# A minibinder against a Mycolicibacterium transcriptional regulator

Our starting design was a 63-residue minibinder that laid two helices against its target, a transcriptional regulator from Mycolicibacterium.

The target: MSHRFQGRCRYCDESFTVSQGDGVFFHLLHCDRCGEAKPIGFEELGELHLRYLESLPNGHCLLDAHRDAYVRVHIAVEPVSTADYRAGVHALAGECGCGGRFRFDAPPRCPVCRSTRITLAQGSGNQSM

The starting binder: MKIMSEEELKEFLQVIYYHYFRMKLFFEKLEKEDSSEELKDEIEEYENKMKEAEEIAEKFFNQ

A model of the two together, with the target as the first chain:
Amino acid sequence: MSHRFQGRCRYCDESFTVSQGDGVFFHLLHCDRCGEAKPIGFEELGELHLRYLESLPNGHCLLDAHRDAYVRVHIAVEPVSTADYRAGVHALAGECGCGGRFRFDAPPRCPVCRSTRITLAQGSGNQSM
Amino acid sequence: MKIMSEEELKEFLQVIYYHYFRMKLFFEKLEKEDSSEELKDEIEEYENKMKEAEEIAEKFFNQ
């Protein structure tokens, strides 16, 4: 679940909003250099995201099992490993304007000094998964 | 009145969203092979349904 926090840089004392964690319909990546957040929507990932769902133990649709089964017969997709999926998302996300790359494993950073030493307050949600 | 938990609402929205997503992809493949205004209308309808689910998620989950 994506969460918005009020962050404060411990180095330069700047205050800013920090977004962290995936949304309901997007992954949230950060630039590994400047910390800029970039949402990558499941729709813009296209078939790659559906291949990821096929790889999950409980990624099936339950709303209408007959329609879901019908569509899956006509739109068969090969599952994808987690590693290959993440590589594909990184490729779509591309380069940041600062010269860094958007990645799943990059932390948020202060927009002024790029420090990862940030205290978070108020608006914090569940920090697990 | 039925009360739905936050996690149940998230799962419900994802289920209907992914159904519409697969339908959109299906019609896009057909339209790519033999374009028609009817197929373009189907694609747009499913895009709109996906956007509706996204808007509900933004409203309920502070996205």
């Amino acid at each position: 679940m994506s969460h918005r926090f009020q962050g404060r840089c411990r180095y330069c004392d700047e205050s800013f909003t920090v977004s962290q964690g995936d949304g309901v319909f997007f992954h949230l990546l950060h630039c590994d250099r400047c910390g800029e957040a970039k949402p990558i929507g499941f729709e813009e990932l296209g078939e790659l995201h559906l291949r990821y769902l096929e790889s999950l133990p409980n990624g099936h649709c339950l709303l209408d099992a007959h329609r879901d089964a019908y569509v899956r017969v006509h739109i068969a997709v090969e599952p994808v490993s987690t590693a290959d999926y993440r590589a594909g998302v990184h490729a779509l996300a591309g380069e940041c304007g600062c010269g860094g790359r958007f990645r799943f494993d990059a932390p948020p950073r202060c927009p002024v000094c790029r420090s990862t030493r940030i205290t978070l307050a108020q608006g914090s949600g569940n920090q697990s998964m | 009145m039925k009360i739905m938990s936050e996690e149940e609402l998230k799962e419900f929205l994802q289920v209907i969203y992914y159904h519409y997503f697969r339908m959109k992809l299906f019609f896009e493949k057909l339209e790519k092979e033999d374009s028609s205004e009817e197929l373009k209308d189907e694609i747009e309808e499913y895009e709109n349904k996906m956007k509706e689910a996204e808007e509900i998620a933004e409203k309920f989950f502070n996205q």

Helix 1 made most of the contacts, reaching from the target's V24 loop across its F42 and L50 to its I75. Helix 2 and the tail gathered around target V24 and F25. Every structure and outcome here was computed, and none was measured.

## 1. R22H+L25Q

Binding-wise, R22H+L25Q was predicted to be impaired. On helix 1, R22 had formed a salt bridge with target D68, and L25 had rested against target L50 and I75. The variant could not be placed reliably, perhaps because it gave up both charge and hydrophobic surface.

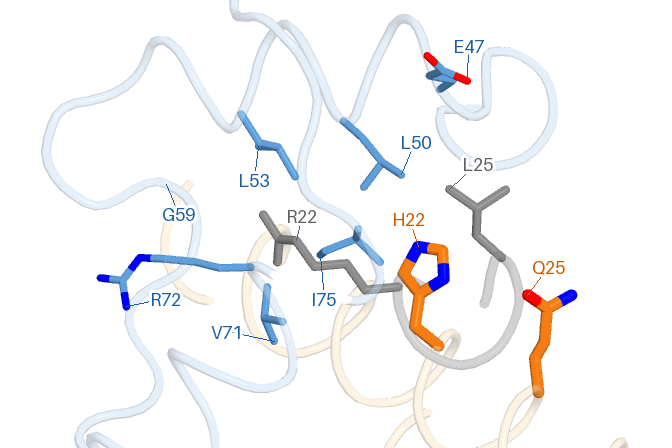
R22H+L25Q near target L50, V71 and I75, with old side chains gray, new ones orange and target residues blue. Each close-up shows one of several predicted models, with close polar atoms joined by dashes; some don't hold up in repeat predictions, and the text doesn't count them.

## 2. E11W+E54R+F61A

E11W+E54R+F61A was likely a setback. E11 on helix 1 had grazed target L62, while on helix 2, E54 had met target F25 and F61 had covered target M1 and V24. No dependable arrangement emerged, and we cannot single out a culprit.

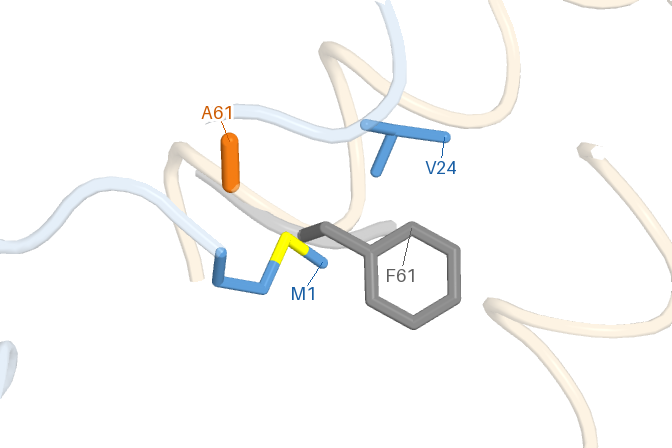
F61A beside target M1 and V24.

## 3. F21Y

Adding F21Y was expected to weaken binding. This helix 1 ring had nestled among target F42, E43, G46 and L50. Tyrosine's hydroxyl may have been hard to bury there, though the variant's placement was uncertain.

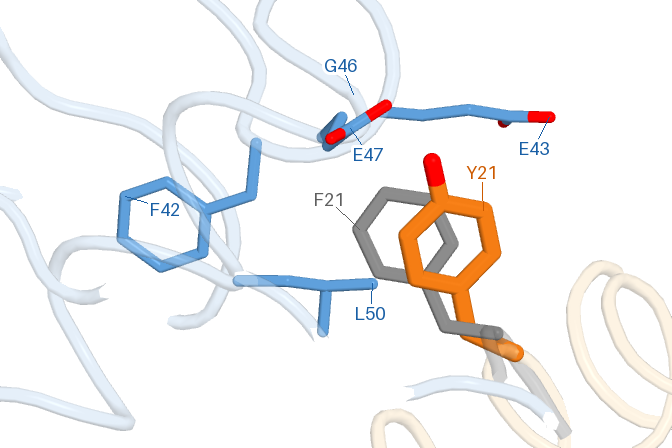
F21Y among target F42, E43, G46 and L50.

## 4. K10R

Under K10R, predicted affinity held about steady. The arginine, early in helix 1, kept lysine's charge and its contact with target V24. It also reached target M1, but binder L25 lost target I75. The starting design remained the running best.

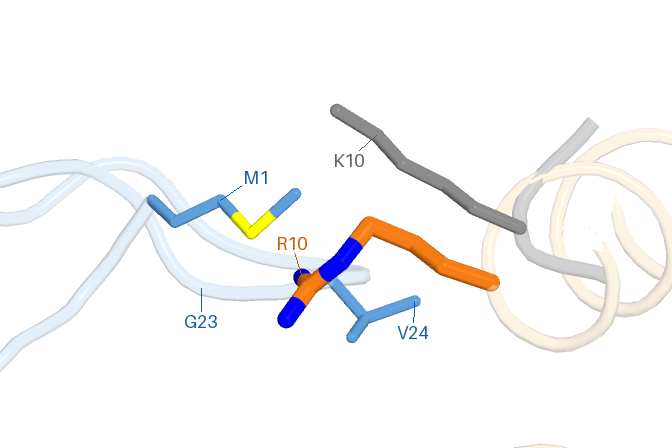
K10R near target M1, G23 and V24.

## 5. M23T

Computed against the running best, M23T came out positive for binding. Methionine on helix 1 had leaned on target V71, whereas the shorter threonine found no consistent partner, so the contacts did not explain the gain. M23T was carried forward.

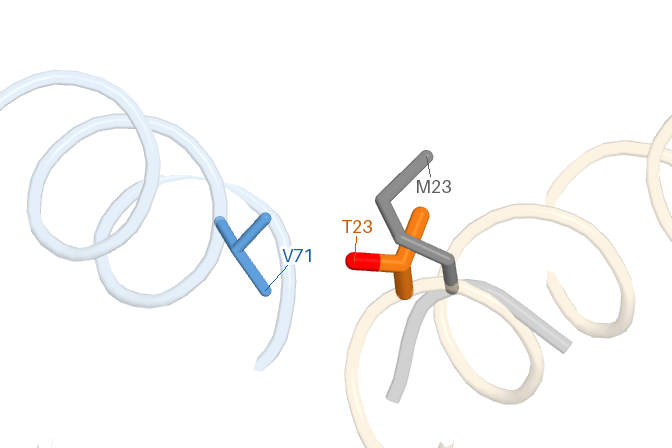
M23T beside target V71.

## 6. H19S

The H19S variant, set against the running best, was modelled as a weaker binder. In that design, the helix 1 histidine only brushed target L63. The serine variant found no convincing fit, and so light a contact offered little explanation.

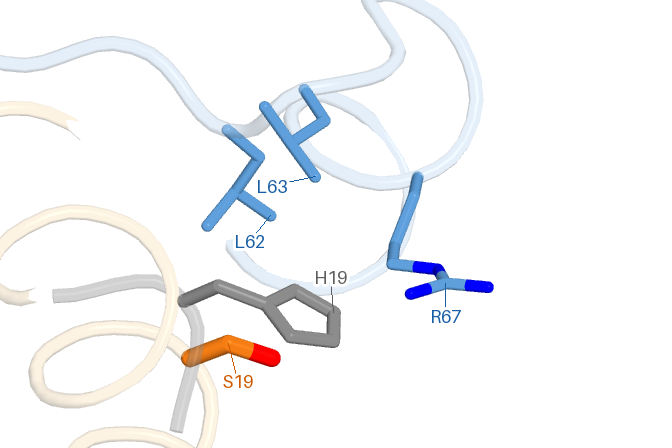
H19S near target L62, L63 and R67.

## 7. I16L

For binding, I16L was predicted to be harmful. I16 on helix 1 had no lasting target contact at this stage, yet its isomer left the binder's position unresolved. Again, the contacts gave no reason.

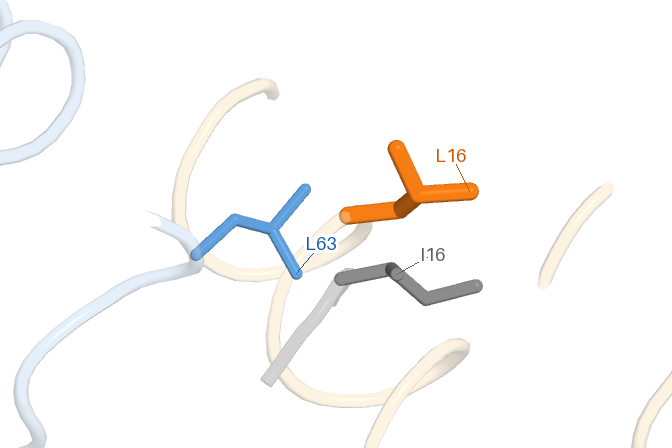
I16L beside target L63.

## 8. L13F+V15R+Y18F

L13F+V15R+Y18F was likely an improvement, and all three helix 1 substitutions were kept. F13 only skimmed target V24 and F25, where leucine had sat against F25. Position 15 left target L63, its arginine meeting target G59 and hydrogen-bonding to the N58 backbone. Without its hydroxyl, F18 lost a hydrogen bond to target H49 but added hydrophobic contact with target F42 and L50.

The binder also shifted. Its Q14 now bonded to target H49 and its K10 to the target D22 backbone, while its K24 lost a salt bridge to target E43. No single substitution can take the credit.

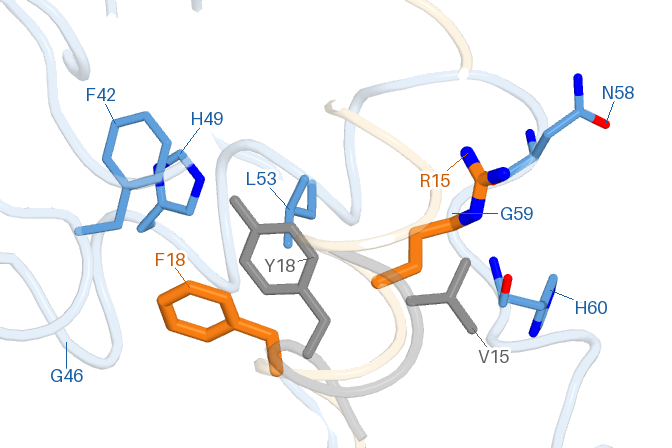
Y18F and V15R with target F42, H49, L53, N58 and G59.

## 9. Q14E

Introducing Q14E was expected to loosen binding. The helix 1 glutamine had hydrogen-bonded to target H49 and the V24 backbone. Glutamate kept only the H49 bond, plausibly because a carboxylate cannot donate a hydrogen bond as an amide can. Binder K10 also lost its bond to target D22.

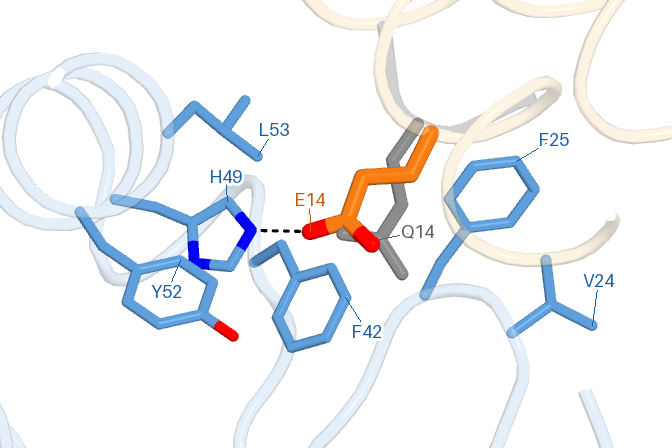
Q14E among target V24, F25, F42 and H49.

## 10. R15K

Under R15K, computed affinity fell sharply. Arginine had reached from helix 1 to the target's N58 backbone, and with lysine the complex was poorly defined. Both are positive, so arginine's length and branched hydrogen-bonding tip probably mattered beyond its charge.

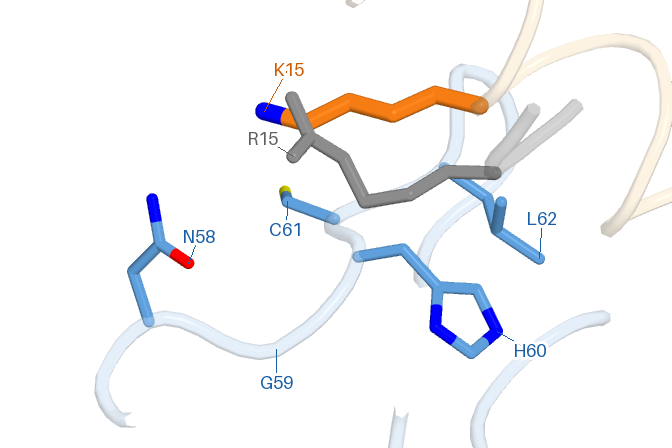
R15K beside target N58, G59 and H60.

## 11. F61D

Compared with the running best, F61D was computed to be strongly negative for binding. The helix 2 ring had covered target M1 and V24. A small, charged aspartate presumably suited that greasy patch badly, and no trustworthy placement emerged.

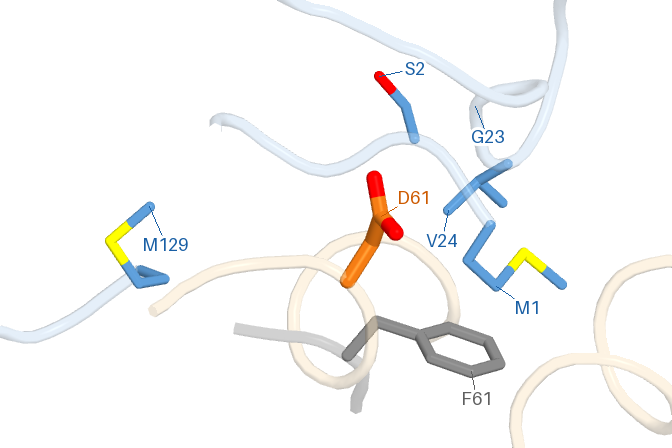
F61D near target M1, V24 and M129.

## 12. E58D

The E58D variant was modelled as a far weaker binder than the running best. E58 on helix 2 had touched target M129. Aspartate, one carbon shorter, may have fallen out of reach, but the binder's position became uncertain, and that contact hardly explained so large a loss.

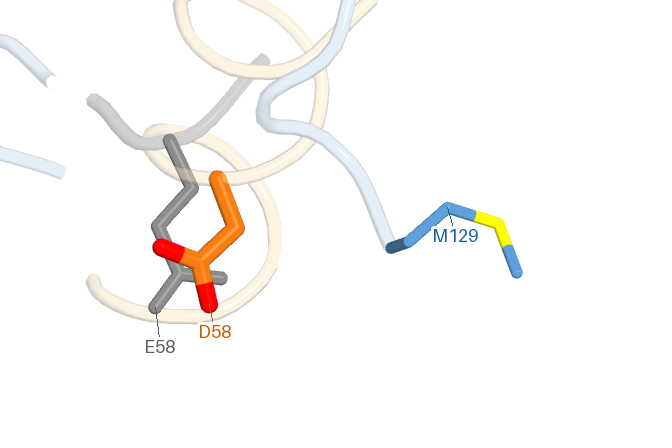
E58D beside target M129.

## 13. H19S

Binding-wise, H19S was this time predicted to be greatly improved, and it was kept. In the shifted binder, this helix 1 histidine lay among target C61, D64, R67 and D68, hydrogen-bonding to both aspartates. Serine bonded to target R67 and D68 instead. Target R67 also gained a bond from binder T23 and contact with binder Y20, while binder Y46 went from bonding with it to resting against it.

The smaller side chain perhaps made room for that arginine. Notice that the same substitution lost in trial 6, so its value apparently depended on its surroundings.

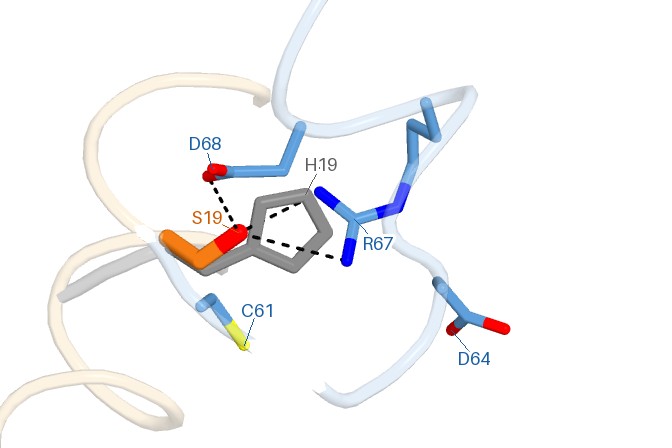
H19S among target C61, D64, R67 and D68.

## 14. L25M+E54K

L25M+E54K was likely a step forward, and both were carried on. On helix 1, M25 retained leucine's contact with target I75. On helix 2, K54 stayed against target F25 and added a salt bridge to target E43. Binder Y17 and F18 picked up target E43 and G46, respectively. The charge reversal is a tempting explanation, but neither substitution was tried alone.

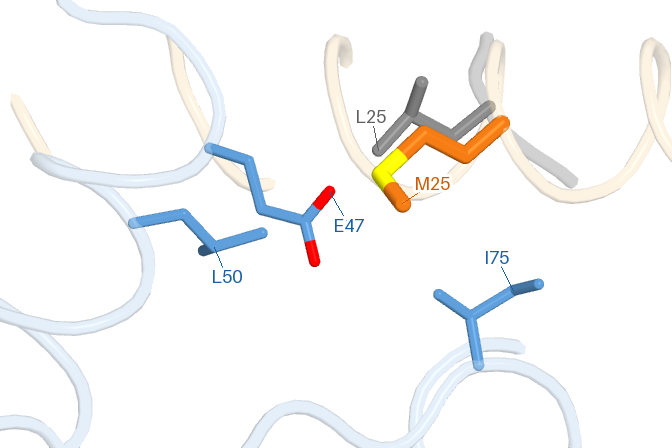
L25M near target E47, L50 and I75.

## 15. K54Q+F61E

Adding K54Q+F61E was expected to make binding much weaker. These helix 2 substitutions removed the charge paired with target E43 and replaced the ring on target V24 with an acid. Either could have hurt, and the variant had no clear seat on the target.

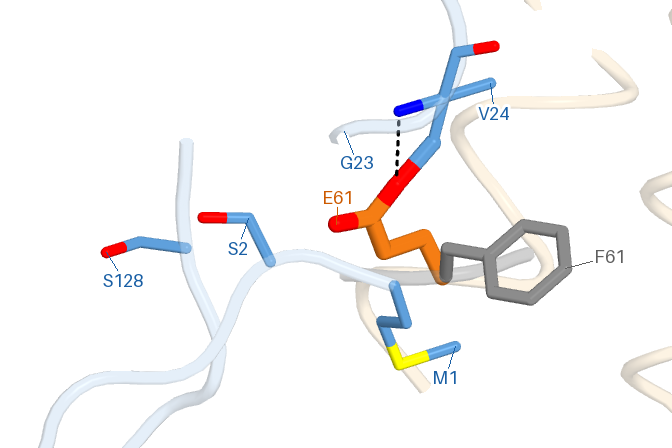
F61E near target M1, G23 and V24.

## 16. R15E+A57S+F61Y

Under R15E+A57S+F61Y, predicted affinity dropped steeply. R15 on helix 1 had by now bonded to the target G59 backbone, while A57 and F61 on helix 2 had met target F25 and V24. Losing a hydrogen-bond donor or adding hydroxyls at hydrophobic contacts might each have contributed, but the new contacts were too uncertain to read.

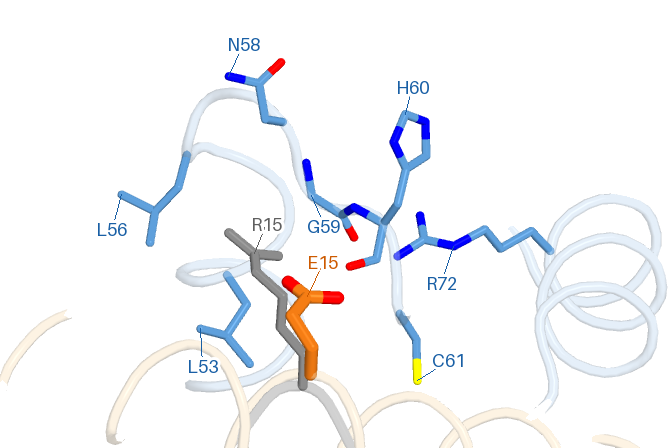
R15E, laid onto the earlier design's pose, near target N58, G59 and H60.

## What this target wants

The best design came from trial 14. It carried L13F+V15R+Y18F+H19S+M23T+L25M+E54K and was predicted to bind far better than the start, through a confidently modelled interface.

Its sequence: MKIMSEEELKEFFQRIYFSYFRTKMFFEKLEKEDSSEELKDEIEEYENKMKEAKEIAEKFFNQ

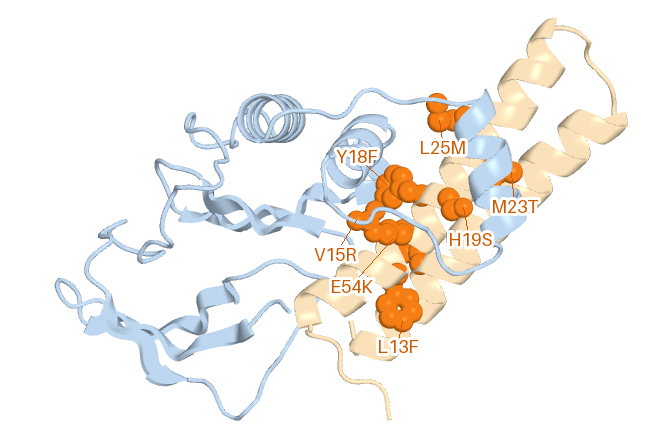
The final complex, with the target pale blue, the binder pale orange and the changed side chains as orange spheres.

So what should we take away? The predictions favor a hydrophobic face on helix 1, with phenylalanines at 18 and 21 around target G46 and L50, and M25 and F26 against target I75. Alongside it they favor specific hydrogen-bonding groups: an amide at 14 for target V24 and H49, arginine at 15 for the backbone around target G59, and small hydroxyl side chains at 19 and 23 for target R67. Serine at 19 helped only after the substitutions that shifted the binder.

On helix 2, they favor phenylalanine at 61 against target V24, glutamate over aspartate at 58, and possibly lysine at 54 opposite target E43. They argue against acids at binder positions 14 and 61, lysine at 15 and tyrosine at 21. Here, even conservative substitutions could carry a large predicted cost.